Interviewer: The target is a helix-turn-helix domain-containing protein from Streptomyces.

Its sequence is: MSIPSPADLARRPAPKPPTRPARPASTAASKADSRPPLPVRPRLSAEEAIAPGKLTNKEHFRKTYLFGMRVSRMHPNARLVGHDLMWRAAHATGRIAVNQQPSVETLAASTGLTTGQVNVALNTLHTRGWLQYRVLQEGKRAGTRVMSLAIPAAVLEHIRSLHSEKAPDRRAR

The starting minibinder is: SEEERKLTIAMNANLDYAGLKAAKDPEYAKLYDKYDALDHAGKATLSVMREFVKLFEKLDNRKQ

Computed backbone of the complex, before any changes:
């Protein structure tokens, strides 16, 4: 009745077997043949998945952004910087005013991270679709790169699906 | 290059989806955390990205 140690569990041989590509077919429920198949919902492309999602008027940007980070599994440093940025951003839109754009040094001071850690965190937020950059085109600050927050479309759709799953169902039928 | 750009986007989309799935699926959580550790150590080369895109595809294809 011994409990294996973490080291014993860590060295168990559990290689994933090779997986052949599977056709996305709902073969489990073989329907009486003559019925047309249910329409397949279009999937987001990779580019669409990380692009900014469009919130409805009933969705609160700040609340959704922070909840999305909670379920995203991003590294703690990225989530900490994302929280700090959201603190600075307009709650309805995620925009950060041009004159409120924090430097890496400002973010390091406010999060307790090093500037190197902040740069890595900003890159994670950007590549995963939580942070957008744009270059100002006109005005006295033309050429300046500014940040705004976004919720990746894939994450937004997931959050919406969690809200609609309050009652289990058989909708696929 | 364009191919490198597409690979990077594909990997980041996989991470967004896998991070969400990890709450209910320990295999996604394990694979996600392994990649994330490499990325934060500065070791997520293009070769590593190709390998993990395939591994995530294998996980996707094993379901159902």
């Amino acid at each position: 009745m011994s409990i294996p140690s973490p080291a014993d569990l860590a060295r168990r041989p559990a290689p994933k077997p090779p997986t052949r590509p599977a056709r996305p077919a709902s073969t489990a429920a073989s329907k009486a043949d003559s019925r047309p198949p249910l329409p397949v919902r279009p999937r987001l492309s990779a580019e669409e998945a990380i692009a900014p999602g469009k919130l409805t008027n009933k969705e609160h940007f700040r609340k959704t952004y922070l909840f999305g980070m909670r379920v995203s599994r991003m590294h703690p440093n990225a989530r900490l910087v994302g929280h700090d940025l959201m603190w600075r951003a307009a709650h309805a839109t995620g925009r950060i005013a041009v004159n409120q754009q924090p430097s890496v040094e400002t973010l390091a001071a406010s999060t307790g991270l090093t500037t190197g850690q902040v740069n890595v965190a900003l890159n994670t937020l950007h590549t995963r679709g939580w942070l957008q950059y744009r270059v100002l085109q006109e005005g006295k600050r033309a050429g300046t790169r500014v940040m705004s927050l976004a919720i990746p479309a894939a994450v937004l759709e997931h959050i919406r699906s969690l809200h609609s799953e309050k009652a289990p169902d058989r909708r696929a039928r | 290059s364009e191919e490198e750009r597409k690979l990077t986007i594909a990997m980041n989309a996989n991470l967004d989806y896998a991070g969400l799935k990890a709450a209910k699926d320990p295999e996604y959580a394990k694979l996600y955390d392994k990649y994330d550790a490499l990325d934060h150590a500065g070791k997520a080369t293009l070769s590593v990205m190709r390998e993990f895109v395939k591994l995530f595809e294998k996980l996707d294809n094993r379901k159902q």

Designer: All structures and outcomes here are computed, not measured experimentally.

Interviewer: What does Tyr32→His do in the binder's second helix?

Designer: Tyr32 rests against target Arg73 and hydrogen-bonds to its backbone and to target Arg128. With histidine, predicted binding is greatly reduced. The binder shifts, and His32 still packs and hydrogen-bonds with Arg73 but misses Arg128, which may be the costly loss.

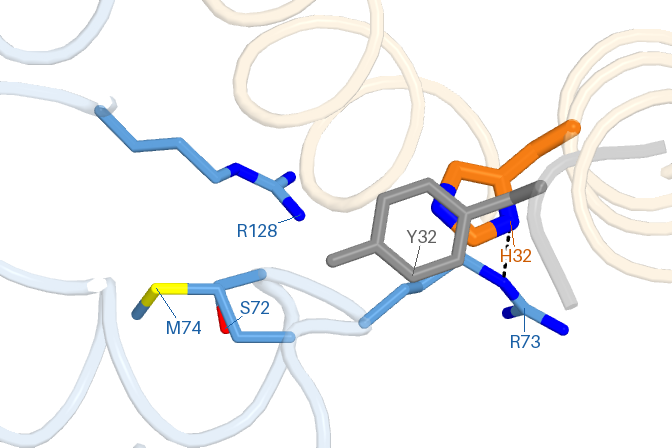
Tyr32→His, with the old side chain gray, the new one orange and target residues, including Arg73 and Arg128, blue. These views use one predicted model apiece and draw its polar contacts as dashes; the text counts only contacts that most of the models share.

Interviewer: And Ala13→Phe, in the first helix?

Designer: Ala13 sits against target Ala46. This mutant is far less likely to bind, by the model. It finds no reliable position, suggesting that the ring cannot fit there.

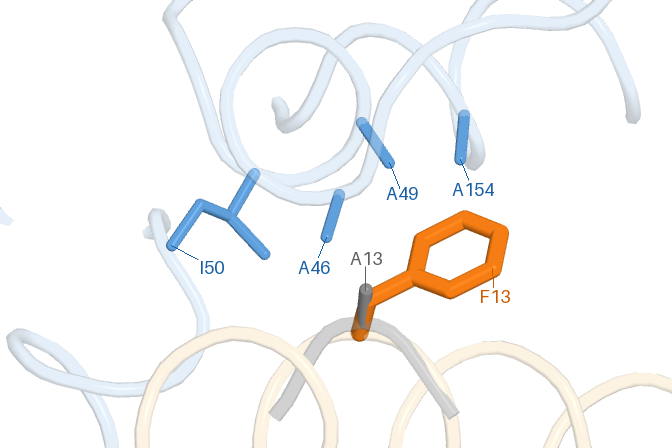
Ala13→Phe overlaid on the earlier pose, near target Ala46, Ala49 and Ile50.

Interviewer: What about Ala22→Gln?

Designer: Ala22 touches target Arg73. Glutamine is expected to hurt badly. No convincing complex emerges, perhaps because this close approach needs a small side chain.

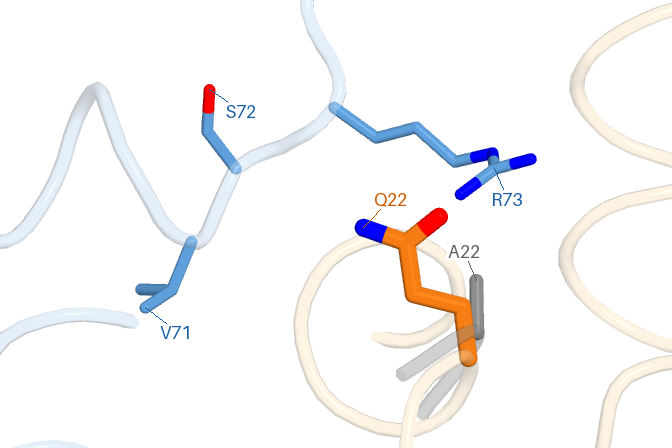
Ala22→Gln overlaid near target Val71, Ser72 and Arg73.

Interviewer: What happens with Asp16→Arg?

Designer: Asp16 lies against target Arg128 and forms a salt bridge with it. The substitution is predicted to diminish binding sharply. The binder's placement becomes uncertain, plausibly because a long, positive side chain crowds and repels Arg128.

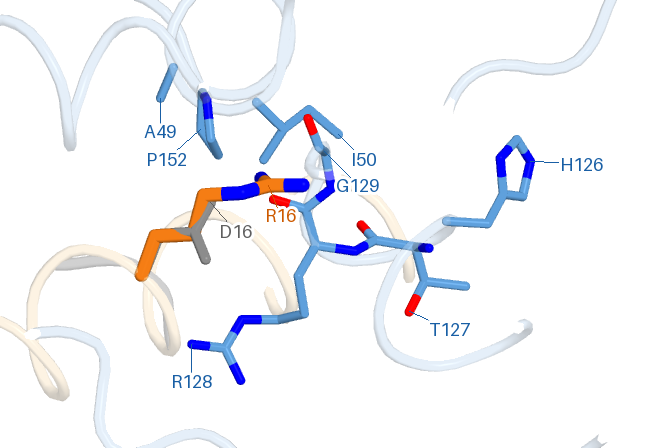
Asp16→Arg overlaid near target Ile50, Thr127 and Arg128.

Interviewer: How does Tyr32→Trp fare?

Designer: It replaces the tyrosine linking target Arg73 and Arg128, and the modelled interface deteriorates severely. In a shifted pose, tryptophan contacts both arginines and target Met74 but makes neither hydrogen bond. Extra packing apparently cannot replace those polar contacts.

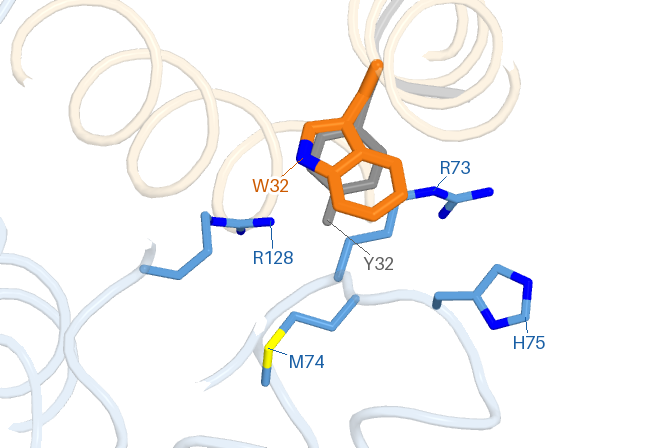
Tyr32→Trp beside target Arg73, Met74 and Arg128, with the old binder superimposed.

Interviewer: And Asn12→Tyr?

Designer: Asn12 nestles against target Thr127 and Arg128. Predicted binding is much reduced. The mutant has no dependable pose, so the ring may be too bulky for this spot.

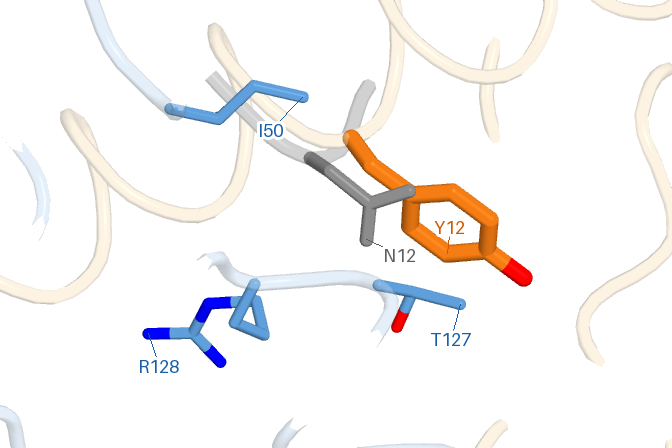
Asn12→Tyr overlaid near target Thr127 and Arg128.

Interviewer: What does Ala13→Gly do?

Designer: It removes the methyl group touching target Ala46, and is expected to hurt. Glycine only grazes target Ala46, Ala49 and Ile50. The binder moves, its Tyr17 gaining a hydrogen bond to the backbone of target Leu44 and its Arg5 losing a salt bridge to target Glu47. Alanine probably fills the small space better and steadies the helix.

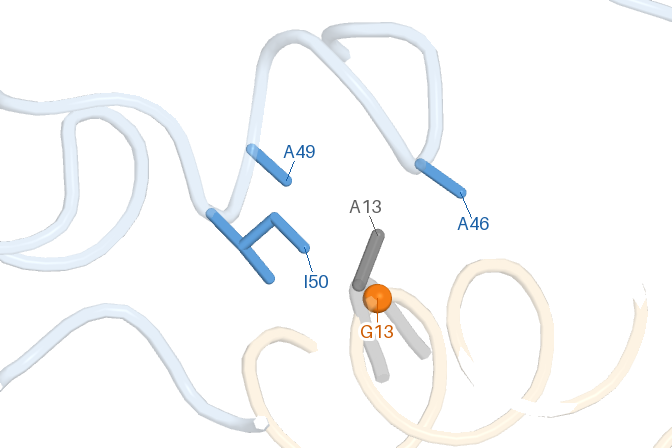
Ala13→Gly beside target Ala46, Ala49 and Ile50.

Interviewer: What about His40→Lys, in the second helix?

Designer: His40 only brushes target His75. With lysine, the design is much less likely to bind, by the model. Lysine brushes the same residue, so the contacts don't explain the drop.

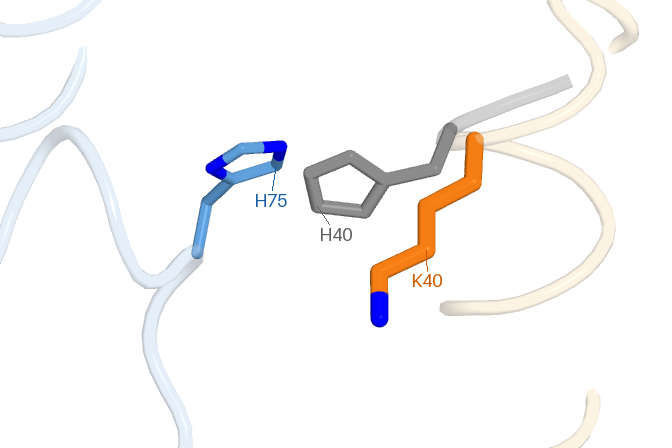
His40→Lys beside target His75, with the old binder superimposed.

Interviewer: And Leu59→Ala, in the third helix?

Designer: Leu59 has no lasting contact with the target. The modelled interface deteriorates. Alanine has none either, but the pose changes and binder Leu20 loses its packing against target Val71. The leucine may help support the binder's own fold.

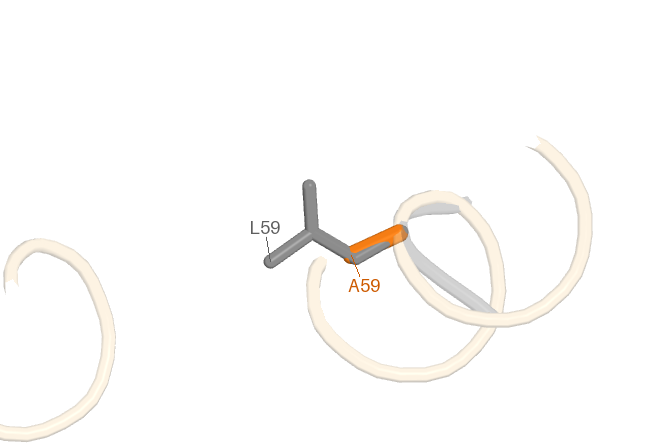
Leu59→Ala with the old binder superimposed and no target residue nearby.

Interviewer: How does Ile9→Tyr fare?

Designer: Ile9, in the first helix, lies against target Ala46, Glu47 and Ile50. Tyrosine is predicted to diminish binding greatly. No clear binding arrangement remains, probably because the ring overfills the patch.

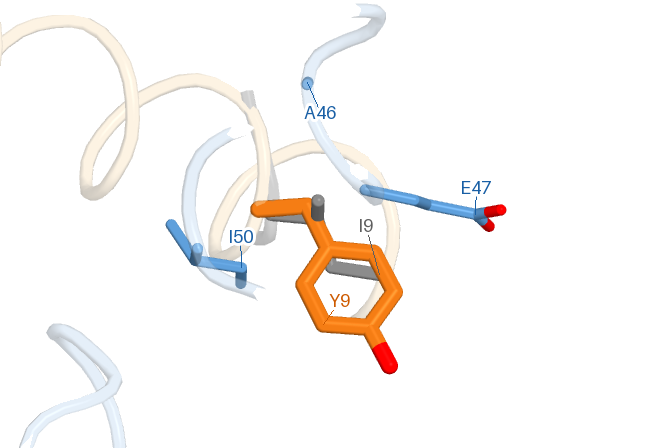
Ile9→Tyr overlaid near target Ala46, Glu47 and Ile50.

Interviewer: And Ile9→Ser?

Designer: From the same isoleucine contacts, predicted binding is again sharply reduced. Serine merely skims target Ala46 and Ile50. As the binder shifts, its Asn12 hydrogen-bonds to the backbone of target Thr127 and its Asp16 meets target Val155. However, its Arg5 loses target Glu47, and its Tyr17 leaves target Ala49 and Ala154. Position 9 seems to need a medium-sized hydrophobic side chain.

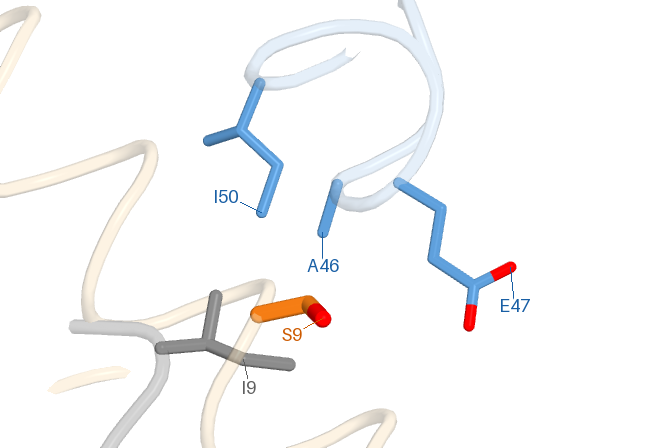
Ile9→Ser beside target Ala46, Glu47 and Ile50.

Interviewer: What happens with Tyr32→Glu?

Designer: An acid replaces the ring that contacts target Arg73 and Arg128, and is expected to hurt severely. The binder cannot be placed with confidence. Complementary charge apparently does not make up for a ring that both packs and hydrogen-bonds.

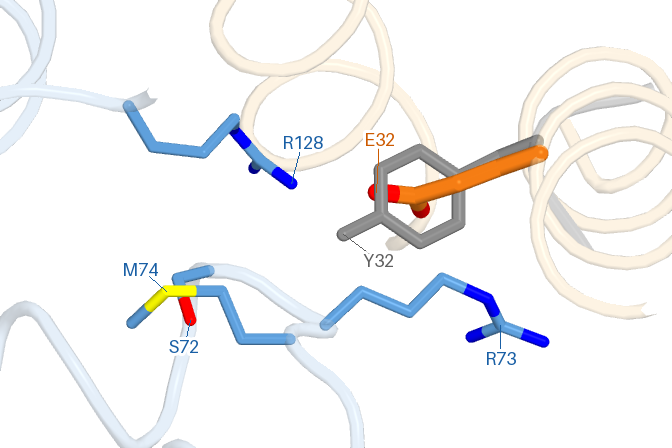
Tyr32→Glu overlaid near target Arg73 and Arg128.

Interviewer: What about Met49→Gln?

Designer: Met49, in the third helix, makes no consistent target contact. The modelled interface improves, and this mutant replaces the starting sequence as the working design. The pose shifts, but glutamine also stays off the target, so direct contacts don't explain the gain.

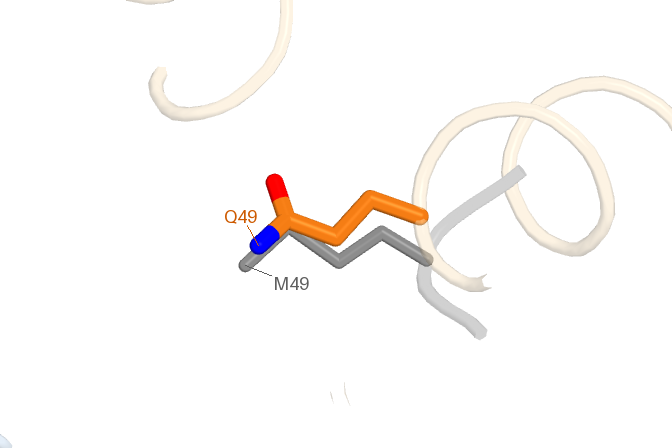
Met49→Gln, with no target residue close enough to draw.

Interviewer: And Asn12→Arg on that background?

Designer: Asn12 contacts target Thr127 and Arg128. Against the working design, predicted binding is greatly reduced. No trustworthy pose appears. As with tyrosine, size is a likely cause, perhaps compounded by repulsion from Arg128.

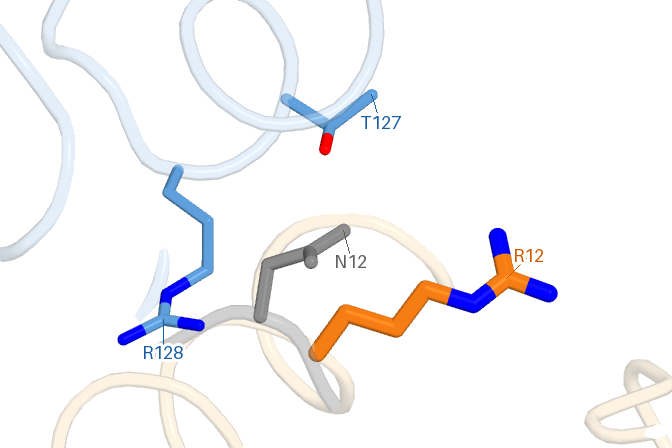
Asn12→Arg overlaid near target Thr127 and Arg128.

Interviewer: What does Tyr32→His do with Gln49 present?

Designer: Tyr32 still leans on target Arg73 and hydrogen-bonds to its backbone and to target Arg128. This time histidine is predicted to boost binding, and it joins Gln49 in the working design. In an altered pose, His32 packs against both arginines and hydrogen-bonds to Arg128. Binder Asn12 gains a hydrogen bond to target Thr127, binder Asp33 packs against Arg73, and binder Asp36 hydrogen-bonds to the backbone of target His75. The two histidine mutants differ only at position 49, so Gln49 may permit a pose in which the smaller ring reaches Arg128.

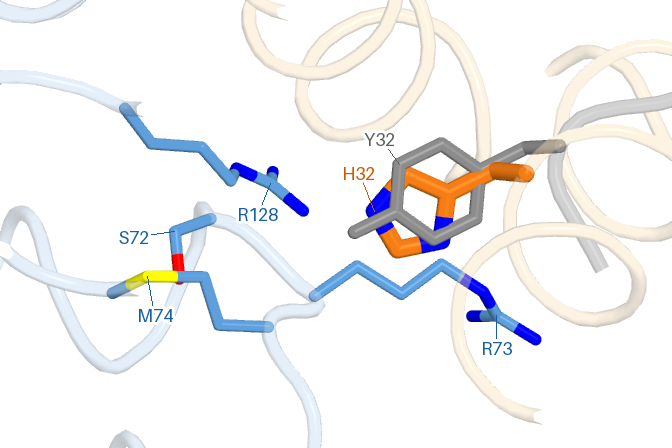
Tyr32→His beside target Arg73, Met74 and Arg128.

Interviewer: And Asp16→Val?

Designer: Asp16 has both packing and a salt bridge with target Arg128. Predicted binding is improved over the working design, so valine stays. It keeps the packing, while binder Asp39 gains a salt bridge to Arg128 and binder His40 a hydrogen bond to target His75. Binder Asn12 moves its hydrogen bond to the backbone of target Thr127 and leaves Arg128, and binder Ile9 loses target Ile50. A compact nonpolar residue seems to suit position 16 when other acids can pair with the arginine.

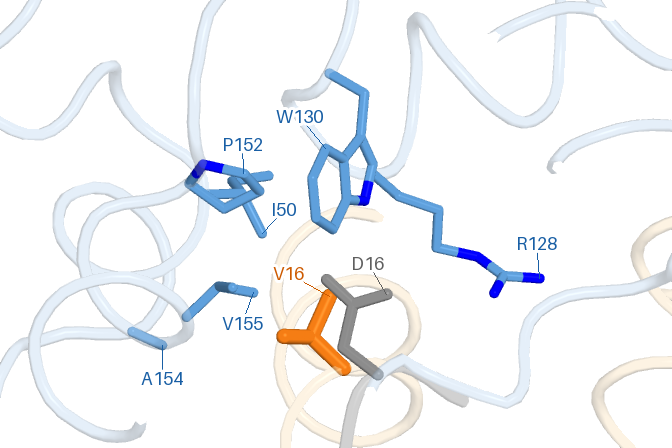
Asp16→Val among target Ile50, Arg128, Trp130 and Val155.

Interviewer: Which design is best overall?

Designer: The one combining Met49→Gln, Tyr32→His and Asp16→Val. Its predicted interface is confident, and it is far more likely to bind than the start, by the model.

Its sequence is: SEEERKLTIAMNANLVYAGLKAAKDPEYAKLHDKYDALDHAGKATLSVQREFVKLFEKLDNRKQ

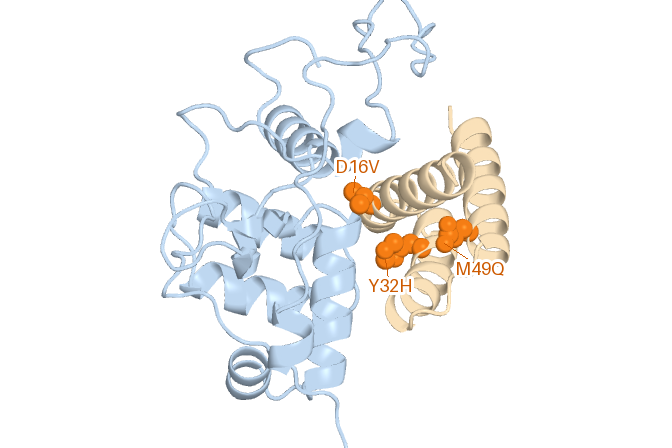
The final complex, with the target pale blue, the binder pale orange and side chains that differ from the start as orange spheres.

Interviewer: So what does this target want from a binder?

Designer: The predictions favor a closely fitting, largely nonpolar face on the first helix. Ile9 and Ala13 meet target Ala46, Tyr17 covers target Ala49 and Ala154, and Leu20 meets target Val71, Val155 and His158. Leu15 and Val16 lie against target Arg128, and Ala22 against target Arg73. Polar links come from Asn12 to target Thr127 and from Lys24 to target Glu165.

On the second helix, they favor acids and polar rings. Asp33 pairs with target Arg73, and Asp36 and Asp39 with target Arg128. His40 hydrogen-bonds to target His75 and Thr124. Position 32 needs a modest ring against Arg73, either tyrosine or histidine depending on the background.

They disfavor bulkier residues at binder positions 9, 12, 13 and 22, trimming at 9, 13 or 59, arginine at 16, lysine at 40, and tryptophan or glutamate at 32. They also favor glutamine over methionine at 49, where a residue off the interface can change which side chain suits the interface itself.